# Mutating a nanobody against a Bacillota ATP-binding protein

The target, an ATP-binding protein from Bacillota: METVSLVIPSDPKYVTTLRLVTASIARKMGFDIEAVDDLRVCVSEAVNYLFPFNDQIQVKFSEEEDRIVITIIAKAPFDDSKEGRLHRMIMESLLDGVEDREDGLVLSKGL

The starting nanobody: DVQLVESGGGLVQPGGSLRLSCAASESPLGIYLMAWYRQGPGEQRELVAVILTSGITLYADSVKGRFTISRDNAKNMVYLLMSNLRPEDTAVYYCNRLNDDPWGQGTQVTVSS

The two are predicted to dock like this:
Amino acid sequence: METVSLVIPSDPKYVTTLRLVTASIARKMGFDIEAVDDLRVCVSEAVNYLFPFNDQIQVKFSEEEDRIVITIIAKAPFDDSKEGRLHRMIMESLLDGVEDREDGLVLSKGL
Amino acid sequence: DVQLVESGGGLVQPGGSLRLSCAASESPLGIYLMAWYRQGPGEQRELVAVILTSGITLYADSVKGRFTISRDNAKNMVYLLMSNLRPEDTAVYYCNRLNDDPWGQGTQVTVSS
């Protein structure tokens, strides 16, 4: 599939839009209901964690083989945030990959 | 979505224990990732504990070893057992589906001698 990209303001009201887009893409790729819900939650966790540091956030959806790859382009804190640790543990419990980058976060899950 | 009612808060001495309860009127809570959050005076709401649909529990570092999240699917309840409470645990506690709206009114926990 081609890359789908979304840019949202850092405003909680747009998190619902992001969850709907995530669910739609994941269902089209063949993820089951539980996996779709896990992906929706993880995208929400990531952007809510990033909101305080950014005026807007870009989210890219792509497919690598049988994996969904969600790339979140945003400024993240360089210092270890105690608030961020729990959010990351949640994502790591639900996804196959959670990778921090200086310019954001990459989430992935296999079919 | 789901209306959530938190209860069980109150005034407690340092070192004490308290059990918070979360009830839903519309949907089974057991099909959701459920969480407890808290908001102290002048602070942003922070995630405290999460229970996954698998039953795995995760905690913020500040409460690990002292707080226990649990659920009872037969009663459609989620709980937060708080032990060895400290003044810094003073906050309004909220239960919600992880990263979802709307929020309930919360339940106040005050830890003071």

The site is largely helical, combining hydrophobic target residues Val41, Leu86, Met89, Ile90 and Leu94 with charged target residues such as Arg19, Asp37, Asp38, Arg40 and Glu45.

All structures and binding outcomes here are computed predictions, not measurements. Numbering is sequential along each chain rather than by antibody convention, and residues are the binder's unless marked as the target's. Each design mutates the parent sequence, meaning the best so far.

## L52T/T53Y

In CDR2, Leu52 rests against target Leu94, while Thr53 grazes target Glu34. Should we worry that L52T/T53Y might wreck binding?

Result: Yes, binding is predicted to worsen greatly. No reliable pose emerges, so lost hydrophobic packing is only a possible cause.

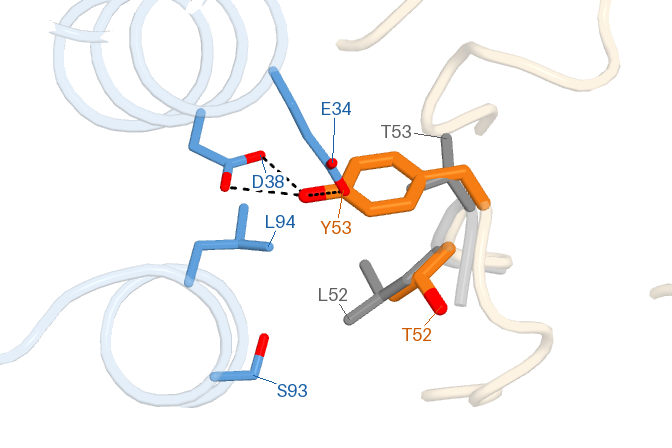
L52T/T53Y near target Glu34, Asp38, Ser93 and Leu94, with old side chains gray, new ones orange and target residues blue. Dashes in these pictures mark polar contacts in a single prediction; the description keeps to bonds found in a majority of the models.

## L52Q/R97K

Leu52 touches target Leu94, and CDR3's Arg97 forms a salt bridge with target Asp37. Does L52Q/R97K make the binder less effective?

Result: Yes, it is predicted to be less effective. Lysine keeps the charge and glutamine adds polarity, but an uncertain pose leaves the cause open.

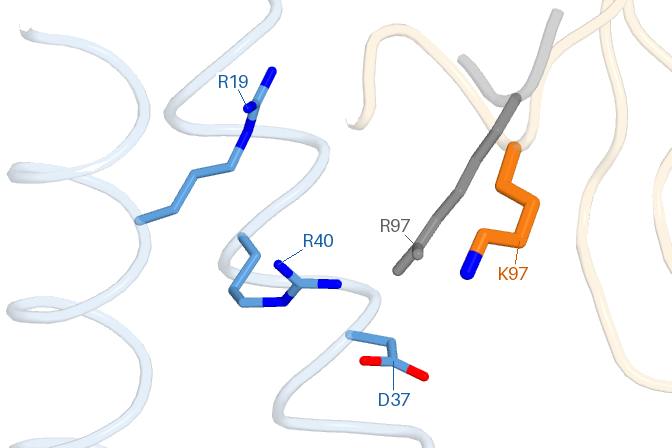
R97K near target Arg19, Asp37 and Arg40.

## L33H/I56K

CDR1's Leu33 lies against target Val41, while CDR2's Ile56 has no steady partner. What is the call on L33H/I56K: keep, cut or indifferent?

Result: Keep; predicted binding improves greatly, and this becomes the parent sequence. His33 hydrogen-bonds to target Asp38 and packs against target Leu94, which Leu52 releases. Lys56 hydrogen-bonds to target Ser93. Pairing polar groups around the hydrophobic patch probably helps, though neither mutation is tested alone.

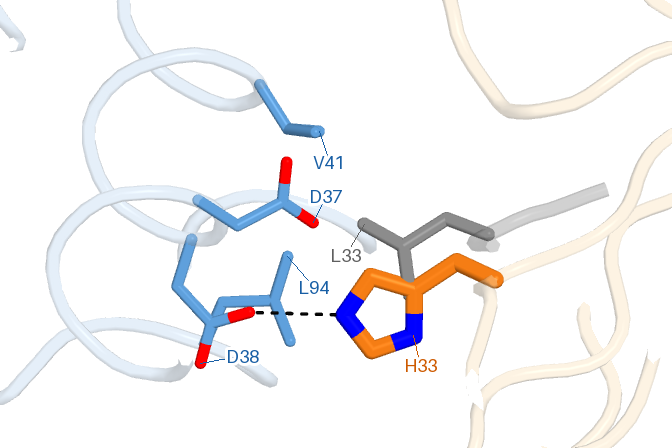
L33H near target Asp37, Asp38, Val41 and Leu94.

## L58F/D101E

CDR2's Leu58 packs against target Met89 and Ile90, and CDR3's Asp101 pairs with target Arg19. What is the verdict on L58F/D101E?

Result: Unfavorable, with weaker predicted binding. Glu101 keeps the salt bridge and Phe58 reaches target Ser93, but Lys56 loses its hydrogen bond and Leu98 leaves target Ile90. The ring may crowd its neighbors.

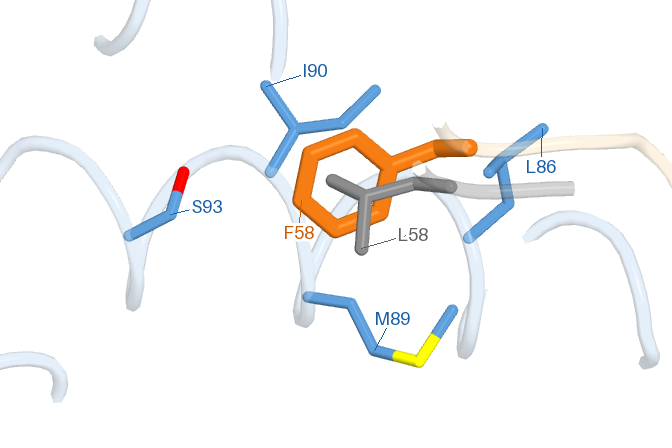
L58F near target Leu86, Met89, Ile90 and Ser93.

## N99S/D100S

In CDR3, Asn99 touches target Ser44 and hydrogen-bonds to target Arg19, Glu45 and Asn48; Asp100 has no lasting contact. Which way does affinity move with N99S/D100S?

Result: Upward, in the prediction, and both mutations join the parent sequence. Ser99 makes backbone hydrogen bonds with target Arg19 and Arg40, bonds to target Glu45 and touches target Val41. Ser100 also hydrogen-bonds to target Arg40. Small polar side chains may let the loop settle closer.

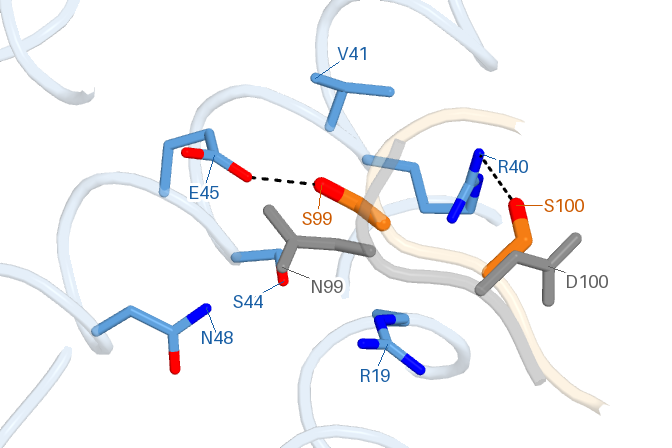
N99S/D100S near target Arg19, Arg40, Val41 and Glu45.

## R97D/S99E

Arg97 pairs with target Asp37 but lies near the like-charged target Arg40, one of Ser99's partners. Is R97D/S99E cause for concern?

Result: Yes, binding is predicted to worsen. Glu99 gains a salt bridge to target Arg40, but Asp97 finds no partner, and Ser100 and Asp101 lose their bonds. One new charge pair apparently cannot replace that network.

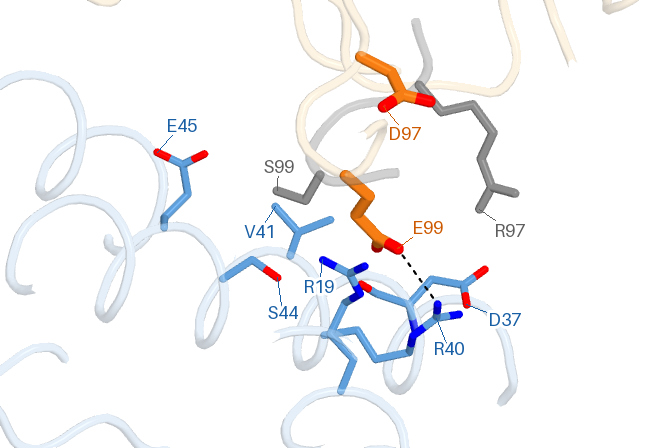
R97D/S99E near target Arg19, Asp37, Arg40 and Glu45.

## H33N/Y59F

His33 contacts target Asp38 and Leu94, while CDR2's Tyr59 brushes target Leu86. Does H33N/Y59F leave the binder less effective?

Result: Yes, modelled binding is weaker. Asn33 keeps the hydrogen bond but loses target Leu94, while Phe59 remains peripheral. This suggests that histidine's ring contributes useful packing.

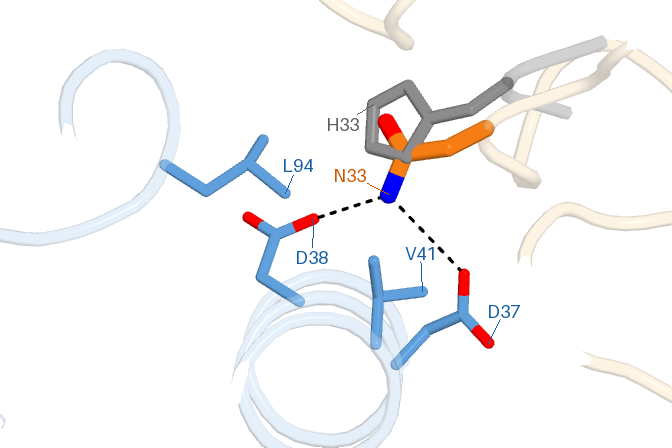
H33N near target Asp37, Asp38, Val41 and Leu94.

## L58M/L98R

Leu58 touches target Met89 and Ile90. CDR3's Leu98 packs against target Val41 and Ile90, with a backbone hydrogen bond to target Arg40. Keep, cut or indifferent on L58M/L98R?

Result: Cut; predicted binding worsens sharply, with no dependable pose. Placing arginine's charge against a hydrophobic surface is a plausible cause.

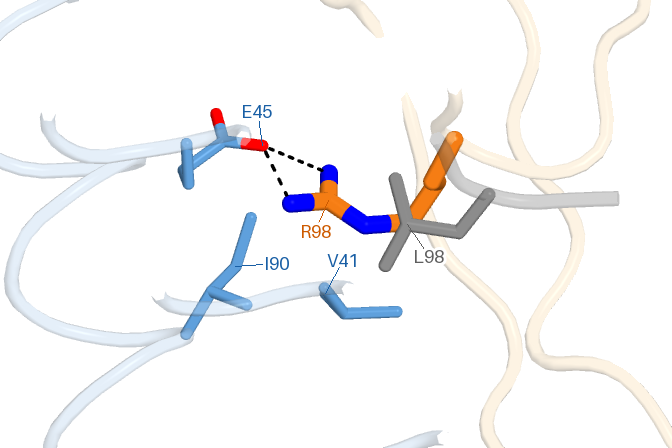
L98R near target Val41, Glu45 and Ile90.

## L58Y/S99G

Leu58 covers target Met89 and Ile90, and Ser99 bonds to target Arg19, Arg40 and Glu45. What is the verdict on L58Y/S99G?

Result: Unfavorable; computed binding weakens. Tyr58 reaches target Ser93, and Lys56 and Leu98 lose the same contacts as with phenylalanine. Gly99 makes backbone bonds to target Arg19, Ser44 and Glu45. Ring bulk or a looser loop could be responsible.

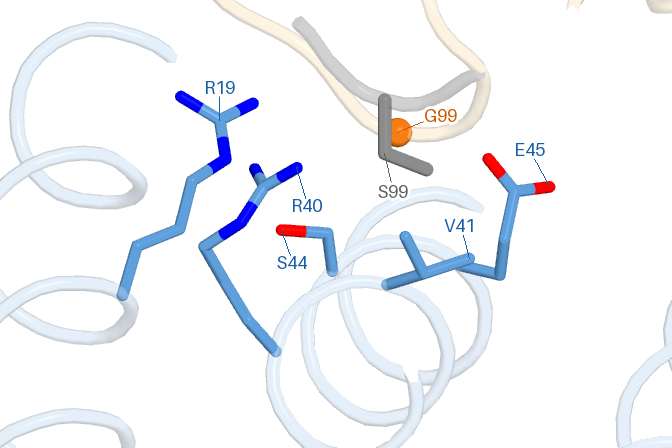
S99G near target Arg19, Arg40, Ser44 and Glu45.

## R97L/L98I

Arg97 pairs with target Asp37, while Leu98 spans target Val41 and Ile90. Where does affinity go with R97L/L98I?

Result: Downward, as modelled. Ile98 retains the hydrophobic contacts, but Leu97 has no partner, and the backbone bonds to target Arg40 disappear. Losing the salt bridge and shifting the loop may both matter.

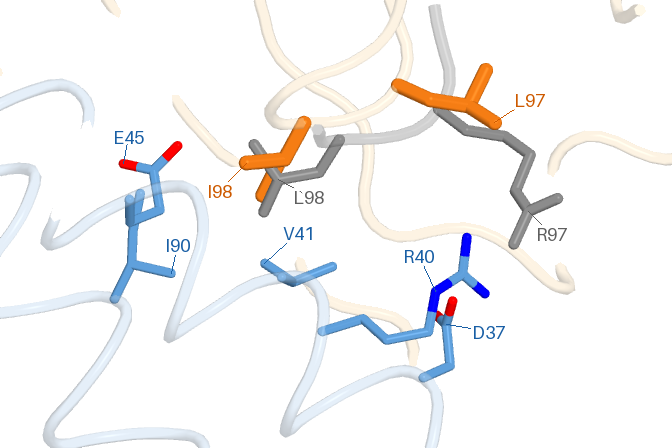
R97L/L98I near target Asp37, Arg40, Val41 and Ile90.

## V50T/L98A

CDR2's Val50 and CDR3's Leu98 both rest on target Ile90. Should we worry about V50T/L98A?

Result: Yes, binding is predicted to worsen greatly. Thr50 still touches target Ile90, but Ala98 falls short, and Ser99 loses its backbone bonds. Poorer hydrophobic coverage probably contributes.

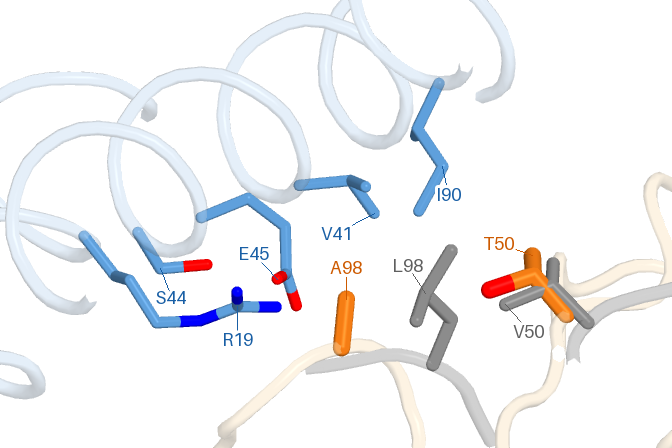
V50T/L98A near target Arg19, Val41, Ser44 and Ile90.

## Y59F/L98I

Tyr59 skims target Leu86, while Leu98 contacts target Arg40, Val41 and Ile90. Does Y59F/L98I render the binder less effective?

Result: Yes, it is expected to bind less well. Ile98 retains only target Val41. Isoleucine branches nearer the backbone and may fit poorly, although Y59F could share the blame.

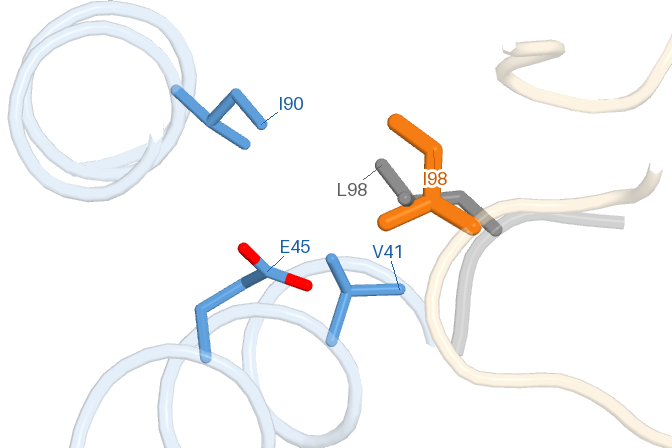
L98I near target Val41, Glu45 and Ile90.

## K56E/S100G

Lys56 hydrogen-bonds to target Ser93, and Ser100 to target Arg40. What is the call on K56E/S100G: keep, cut or indifferent?

Result: Cut; predicted binding worsens. Both bonds vanish, along with Arg97's salt bridge and some Ser99 contacts. Glycine's flexibility may unsettle CDR3, compounding the loss in CDR2.

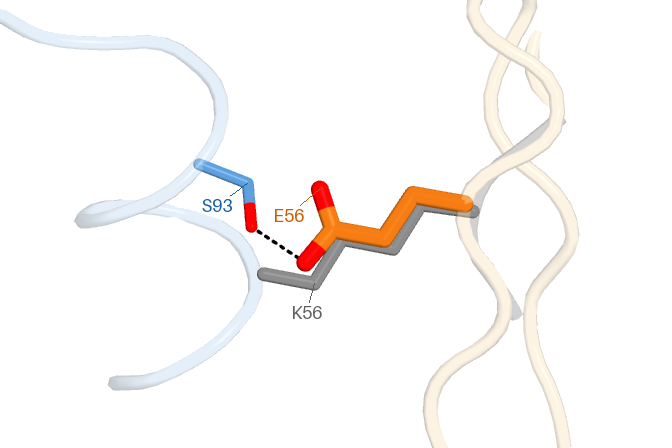
K56E near target Ser93.

## K56Q/L58V

Lys56 bonds to target Ser93, and Leu58 meets target Met89 and Ile90. What is the binding verdict on K56Q/L58V?

Result: Unfavorable, with weaker modelled binding. Gln56 preserves the hydrogen bond, but Val58 packs against target Leu86 and Met89, and neither it nor Leu98 reaches target Ile90. That lost packing seems the likelier cause.

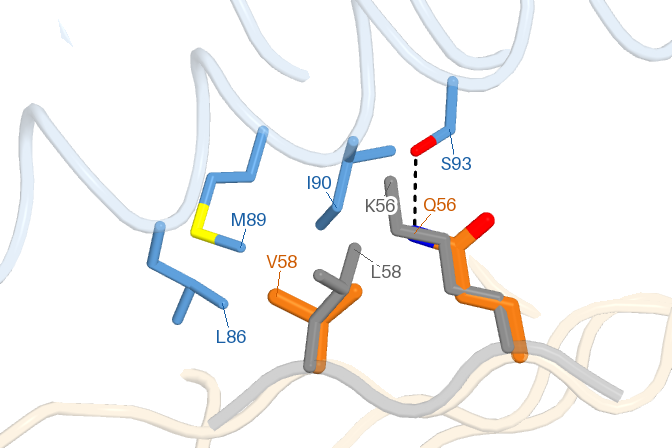
K56Q/L58V near target Leu86, Met89, Ile90 and Ser93.

## L58F/S99L

Leu58 sits on target Met89 and Ile90, while Ser99 bonds to target Arg19, Arg40 and Glu45. Which way does L58F/S99L move affinity?

Result: Steeply downward, by prediction. Leu99 packs against target Val41 and Glu45 without hydrogen bonds. The losses seen earlier with Phe58 recur, and framework Asp61 loses its salt bridge to target Arg85. Added hydrophobic bulk seems a poor trade for polar contacts.

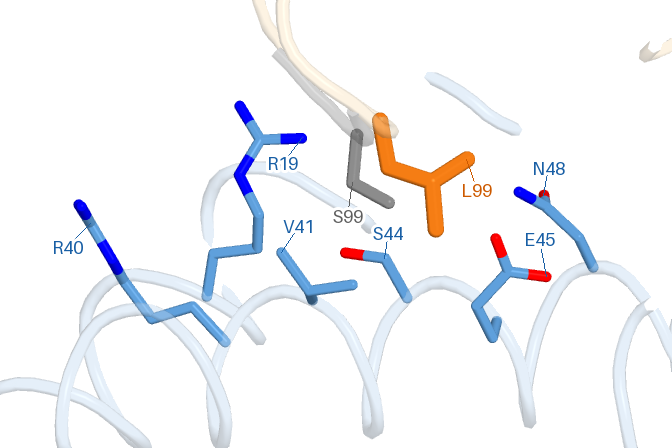
S99L near target Arg19, Arg40, Val41 and Glu45.

## H33V/S99W

His33 engages target Asp38 and Leu94, and Ser99 nestles among target Arg19, Arg40, Val41 and Glu45. Might H33V/S99W wreck binding?

Result: Yes, binding is predicted to be far worse, and the pose is unresolved. Valine's side chain cannot hydrogen-bond, and tryptophan may be too large.

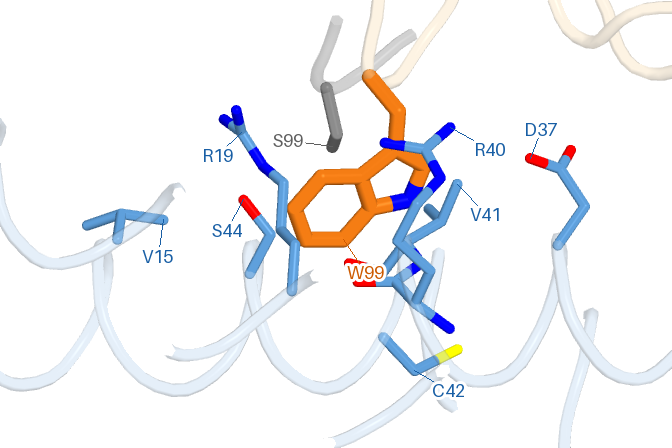
S99W laid onto the parent sequence's pose, near target Arg19, Arg40, Val41 and Ser44.

## L52D/L98T

In the parent sequence, Leu52 again touches target Leu94, while Leu98 covers target Val41 and Ile90. Does L52D/L98T make the binder less effective?

Result: Yes, it is predicted to be far less effective. No trustworthy pose remains, possibly because both replacements bring polar groups to hydrophobic surfaces.

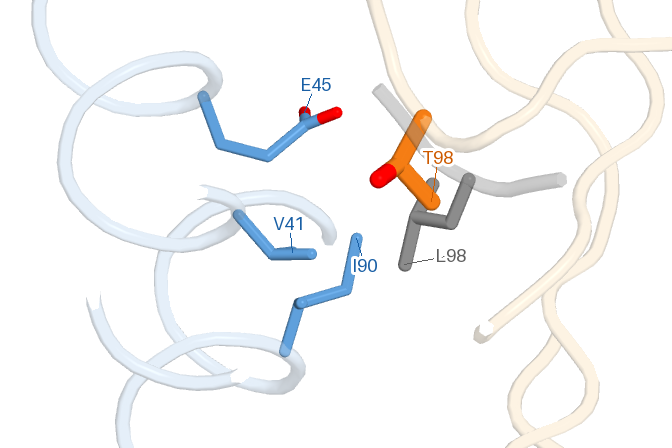
L98T near target Val41, Glu45 and Ile90.

## What this target wants

The best design carries L33H/I56K/N99S/D100S, with a confidently modelled interface and far better predicted binding than the start.

Its sequence: DVQLVESGGGLVQPGGSLRLSCAASESPLGIYHMAWYRQGPGEQRELVAVILTSGKTLYADSVKGRFTISRDNAKNMVYLLMSNLRPEDTAVYYCNRLSSDPWGQGTQVTVSS

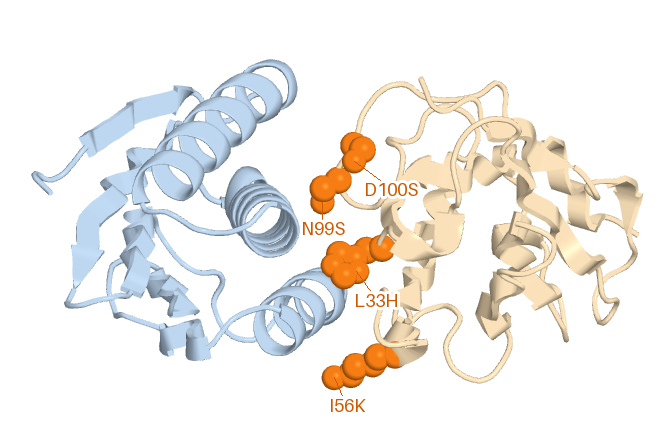
The final complex, with the target pale blue, the binder pale orange and the mutated side chains as orange spheres.

The predictions favor an aliphatic core: Leu47, Val50, Leu52, Leu58 and Leu98 covering target Val41, Leu86, Met89, Ile90 and Leu94. Around it, they favor His33, which both packs and hydrogen-bonds, a hydrogen-bond donor at 56, and small polar serines at 99 and 100. Salt bridges from Asp61, Arg97 and Asp101 to target Arg85, Asp37 and Arg19, respectively, complete the rim.

They disfavor polar replacements in the core, reshaping Leu58 or Leu98, removing the positive charge at 97, bulk at 99, and glycine at 99 or 100. Because the mutations come in pairs, these single-position preferences remain inferences.